Reshaping a nanobody against bacterial ribonuclease HII

The target is a bacterial ribonuclease HII, an enzyme that cleaves RNA paired with DNA. The site is a mostly helical surface where glutamates and lysines accompany a leucine and a loop proline.

Target sequence: MKKIIDIHEKLLYENELKEQGYKLIAGVDEVGRGPLAGPVVCAAVVMPLDDKLLIDGVDDSKKVSEKKRKILAEEIKKRAVSYKICQVEADEIDELNILNATIKCMQEAVKGLEHCDSVIVDAVKTEFCVPSLSVIKGDAKSYNVGAASIIAKVYRDTLMENYALEYPEYGFEKHKGYGTKAHIDAIKKYGPCPIHRKTFIKNFV

Starting binder, a 115-residue nanobody: QLQLVESGGGLVQAGGSMRLSCAASRNVELNPSGWHRQAPGKQRELVAKIYDDITSYADSVKGRFTISRDNTKNTVYLQMNSLKVEDTAVYYCAALDSDDSELYWGQGTQVTVSS

Numbering runs sequentially along each chain and follows no antibody scheme. The site includes the target's stretch from Thr158 to Lys174, along with its Glu66 and Lys70. Every structure here, and every gain, loss or lack of change, is computed rather than measured. Each variant is compared with its parent, the best design so far.

The first replacement is Gly34Arg in the binder's CDR1 loop, where glycine only grazes target Leu165. It is predicted to be strongly deleterious. No reliable binding arrangement emerges, probably because a long, charged side chain cannot fit so close to the target helix.

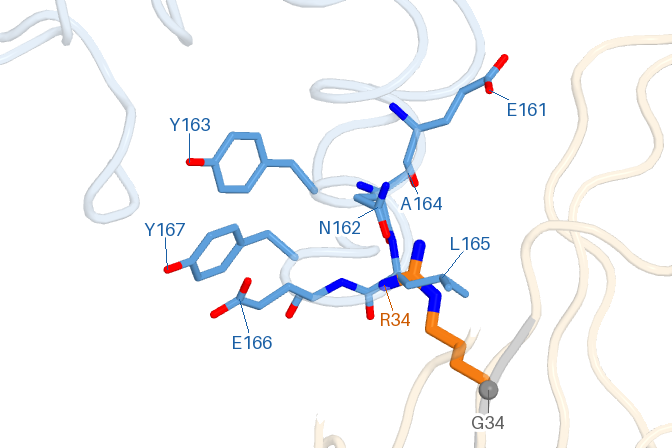
Gly34Arg overlaid on the parent's pose near target Leu165 and Glu166, with the old residue in gray, the new in orange and target residues in blue. The close-ups each come from a single predicted structure, whose polar contacts are dashed; the description keeps to bonds found in a majority of the models.

Ala94Glu alters the base of CDR3, where alanine also lies just within reach of target Leu165. Predicted affinity is much lower, and the binder cannot be placed with confidence. A charge may be costly to bury beside that leucine.

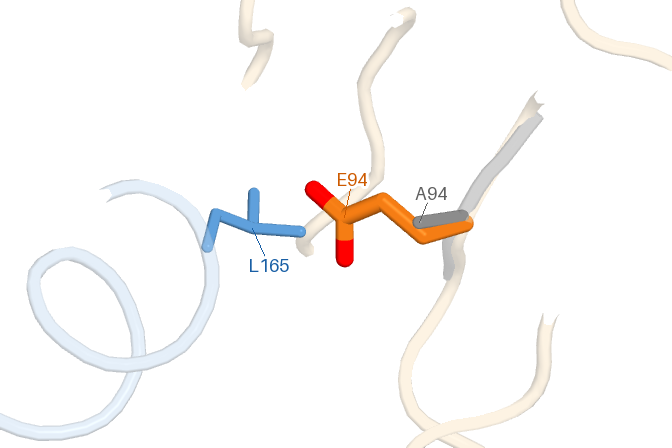
Ala94Glu superimposed on the parent's pose, beside target Leu165.

Leu103Asn replaces a CDR3 leucine that rests against target Pro168 and Glu173. The modelled interface deteriorates sharply, leaving no dependable pose. Polar asparagine is plausibly a poor substitute for a hydrocarbon against the proline ring.

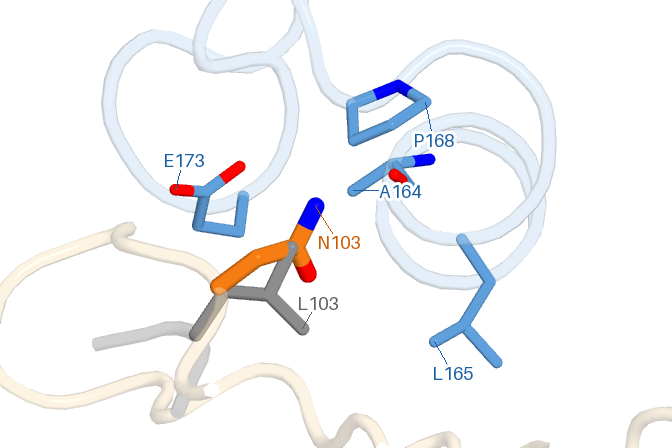
Leu103Asn laid onto the parent's pose, near target Leu165, Pro168 and Glu173.

Ala94Tyr puts an aromatic ring in place of the alanine bordering target Leu165. This is a far poorer predicted binder, with an uncertain placement. Since glutamate and tyrosine both fare badly, limited room is a likelier explanation than charge alone.

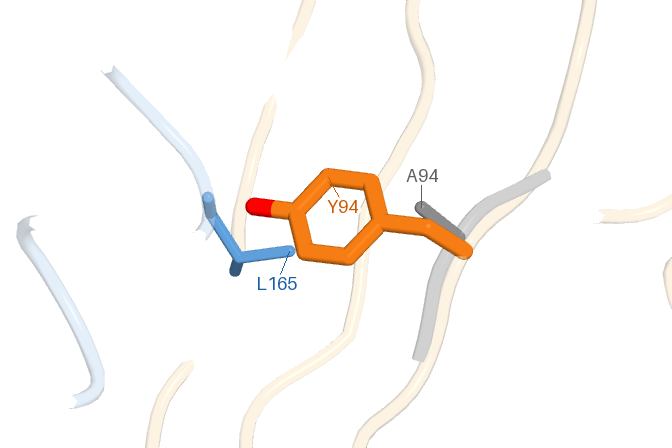
Ala94Tyr overlaid on the parent's pose, next to target Leu165.

Ser101Met lengthens a CDR3 serine that lightly brushes target Glu66, Glu173, Lys174 and Lys176. The replacement is predicted to be neutral, so the starting design remains the parent. Methionine lies against target Glu161, while binder Leu103 loses its contact with target Glu173, and the changes may cancel.

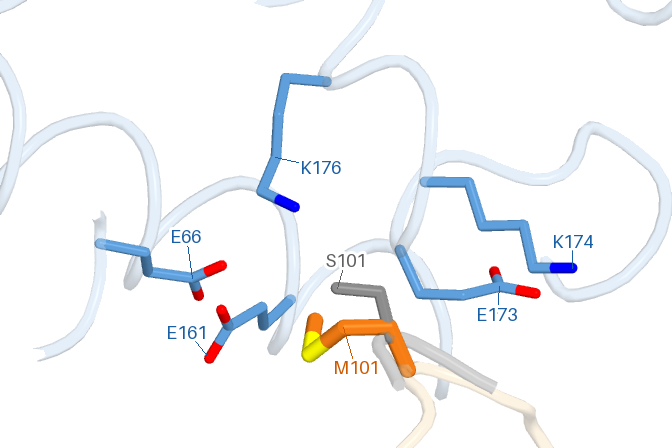
Ser101Met among target Glu66, Glu161, Glu173, Lys174 and Lys176.

Ser101Lys gives the same loosely engaged position a positive charge. The modelled interaction gets stronger, and this variant becomes the parent. Lysine forms salt bridges with target Glu66 and Glu161, although binder Lys49 loses its bridge to target Glu166. A long side chain with a polar tip seems to engage partners that serine cannot.

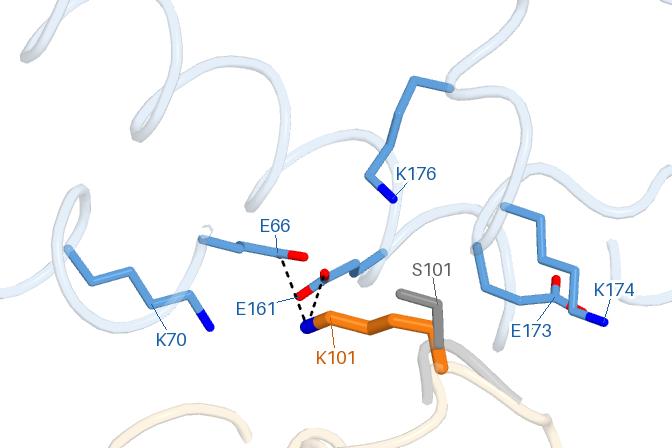
Ser101Lys with target Glu66, Lys70 and Glu161 nearby.

Lys101Gln exchanges the lysine bridging target Glu66 and Glu161 for an uncharged amide. Predicted affinity is about the same, and lysine stays. Glutamine hydrogen-bonds to target Lys176, and the bridge from binder Lys49 to target Glu166 returns. Positive charge therefore appears dispensable here when other polar contacts compensate.

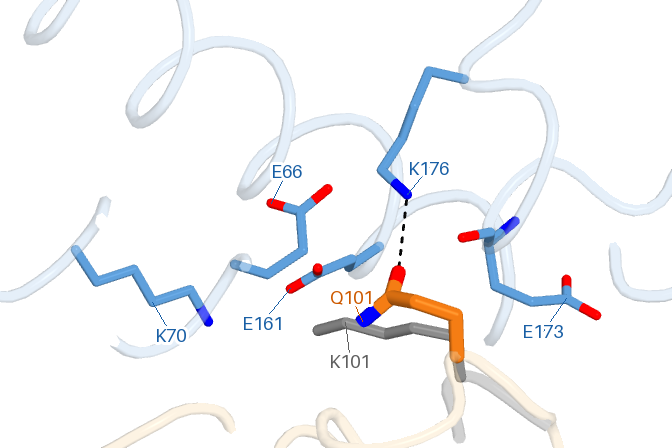
Lys101Gln amid target Glu66, Glu161 and Lys176.

Leu96Tyr enlarges a CDR3 residue that sits against target Glu161 and Glu173. The result is a poorer predicted binder. Tyrosine keeps those contacts, but binder Tyr51 and Lys101 lose their polar links to target Glu161, and binder Leu103 leaves target Pro168. The ring probably crowds the interface, with the cost falling on its neighbours.

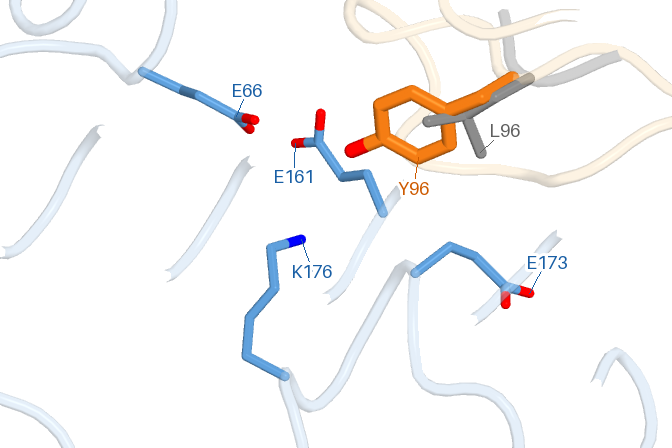
Leu96Tyr beside target Glu161 and Glu173.

Ser33Val changes a CDR1 serine in marginal contact with target Leu165. The modelled interaction gets much weaker, and no trustworthy pose results. Branched valine might disturb the loop, though the contacts do not explain so large a loss.

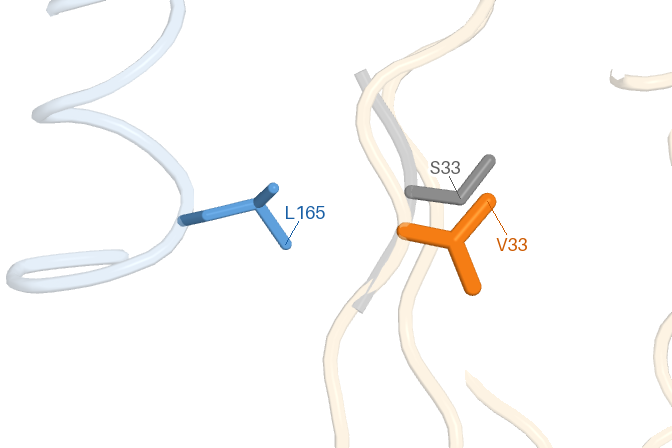
Ser33Val near target Leu165.

Tyr51Phe + Glu102Arg alters CDR2 and CDR3 together. The tyrosine touches target Thr158, Glu161 and Asn162 and hydrogen-bonds to Glu161, while binder Glu102 forms a salt bridge with target Lys174. The pair is predicted to be beneficial, and both replacements are carried forward. Phenylalanine stays against target Thr158 and Asn162, whereas arginine scarcely reaches Lys174. Elsewhere, binder Leu46 gains contact with target Leu165, binder Lys49 hydrogen-bonds to target Asn162, and binder Asp99 loses its bridge to target Lys67. The nanobody may be settling more closely onto the helix, but this variant alone cannot assign credit to either replacement.

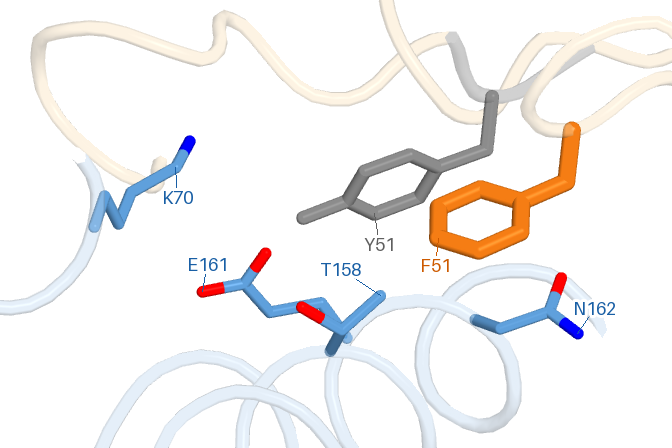
Tyr51Phe with target Thr158, Glu161 and Asn162.

In Ser33Pro + Asp100Asn, the serine skims target Leu165, and the CDR3 aspartate makes a backbone hydrogen bond to target Lys174. Predicted affinity is far lower, with no convincing placement of the binder. Proline could distort CDR1, which would fit the sensitivity seen with valine, but the asparagine may also contribute.

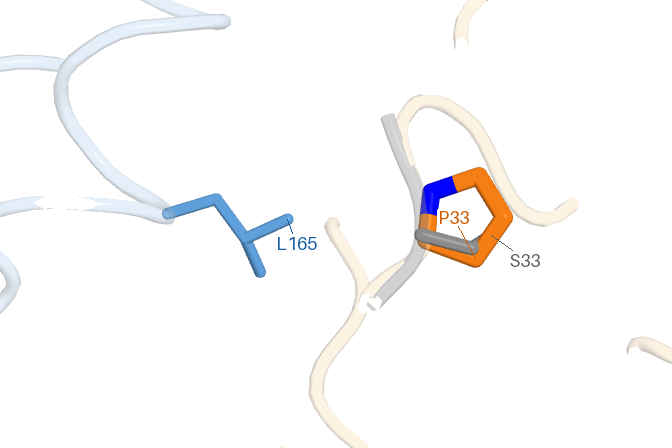
Ser33Pro superimposed on the parent's pose, beside target Leu165.

Lys49Gln + Lys101Ile removes positive charge from CDR2 and CDR3. Binder Lys49 hydrogen-bonds to target Asn162, leans on Leu165 and, in this parent, bridges to Glu166. Binder Lys101 pairs with target Glu66 and Glu161, makes a backbone hydrogen bond to Lys174 and sits near the like-charged Lys70. The combination is predicted to be severely deleterious and yields no reliable pose. Losing salt bridges across an acidic surface is a likely cause, and isoleucine cannot supply the side-chain hydrogen bond that glutamine offered at position 101. The share of each replacement is unknown.

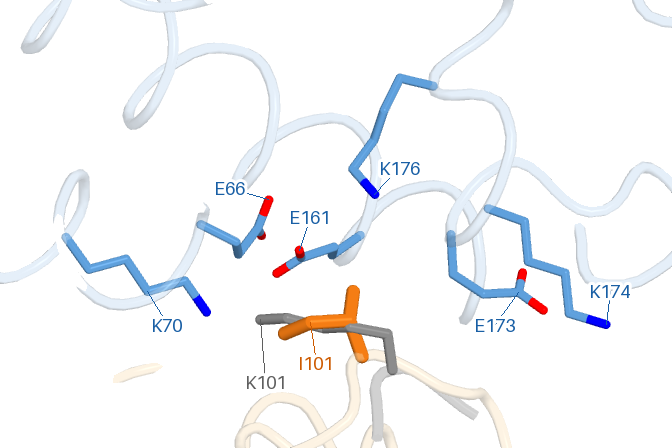
Lys101Ile among target Glu66, Lys70, Glu161 and Lys174.

Leu96Val shortens the leucine lying against target Glu161 and Glu173. The modelled interface improves, making this the new parent. Valine keeps only the Glu173 contact. Binder His36 now rests on target Leu165, and binder Lys49 shifts its packing from target Asn162 to Glu166 while adding a hydrogen bond to the Asn162 backbone. Binder Lys101 no longer lies against target Glu161 but keeps the salt bridge. Taken with the tyrosine result, this suggests that less bulk at position 96 lets the surrounding residues seat better.

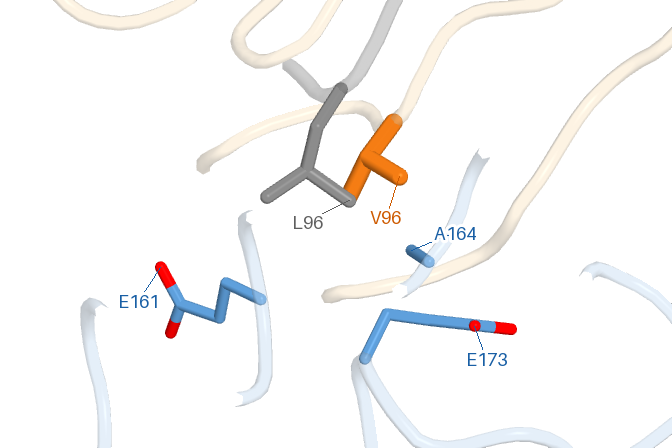
Leu96Val near target Glu161, Ala164 and Glu173.

Pro32Phe + Leu103Asn replaces a CDR1 proline touching target Leu165 and the leucine covering target Pro168. This is a much poorer predicted binder, without a dependable pose. Leu103Asn was already damaging alone in the starting design, so little can be inferred about phenylalanine at position 32.

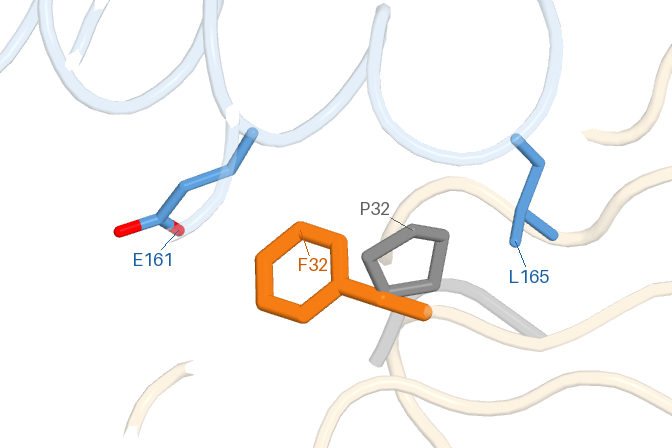
Pro32Phe laid onto the parent's pose, near target Glu161 and Leu165.

Phe51Tyr restores the hydroxyl to a ring that now contacts target Thr158, Glu161 and Asn162. The modelled interaction gets far weaker. Tyrosine regains its hydrogen bond to Glu161, but binder His36 loses its packing against target Leu165, and binder Lys49 loses both its bond to the side chain of target Asn162 and its packing against Glu166. The hydroxyl may hold the binder in a less favorable position. This comparison isolates a predicted preference for phenylalanine in this parent, and shows why a new hydrogen bond must be weighed against what it displaces.

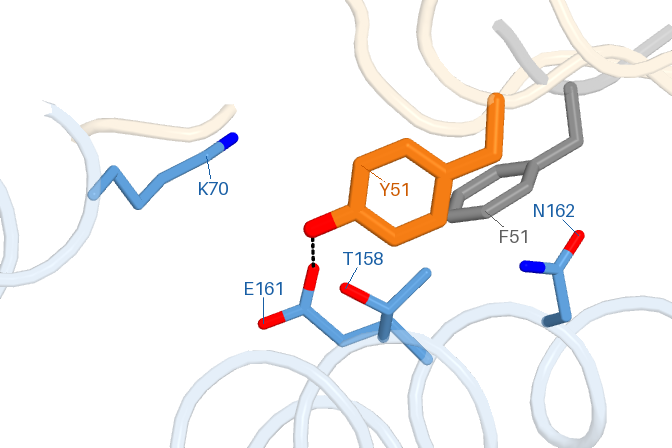
Phe51Tyr beside target Thr158, Glu161 and Asn162.

The best design overall carries Tyr51Phe + Leu96Val + Ser101Lys + Glu102Arg. It is a far better predicted binder than the starting nanobody, and its interface is modelled with confidence.

Final sequence: QLQLVESGGGLVQAGGSMRLSCAASRNVELNPSGWHRQAPGKQRELVAKIFDDITSYADSVKGRFTISRDNTKNTVYLQMNSLKVEDTAVYYCAAVDSDDKRLYWGQGTQVTVSS

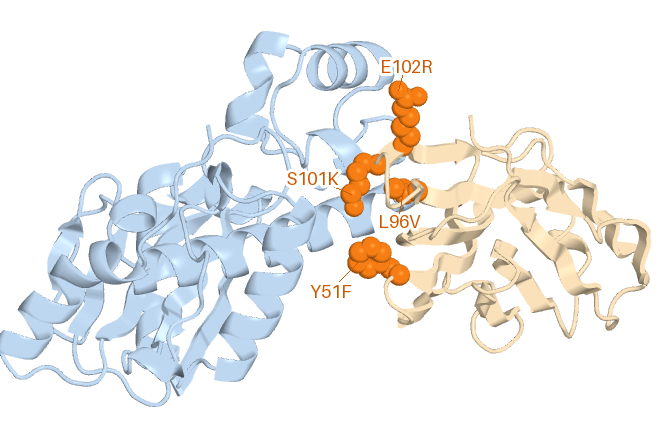
The whole final complex, with the target in pale blue, the binder in pale orange and the side chains that differ from the start as orange spheres.

The predictions favor a binder that fits closely around target Leu165 and Pro168. Binder Pro32, His36, Leu46 and Lys49 surround the leucine, with His36 also hydrogen-bonding to its backbone, while the hydrophobic Leu103 and Trp105 cover the proline. His36, Leu46 and Trp105 are framework residues, so the interface extends beyond the loops. Binder position 51 does best with an aromatic ring lacking a hydroxyl, and position 96 with a compact hydrophobic side chain.

Around this core, the predictions favor long polar side chains: binder Lys49 toward target Asn162 and Glu166, and binder Lys101 toward target Glu66 and Glu161, with glutamine a comparable option at 101. Binder Arg102 is retained but has no demonstrated benefit of its own. The changes to avoid in the binder are bulk at positions 34, 94 and 96, valine and possibly proline at 33, asparagine at 103, and removal of both interface lysines together.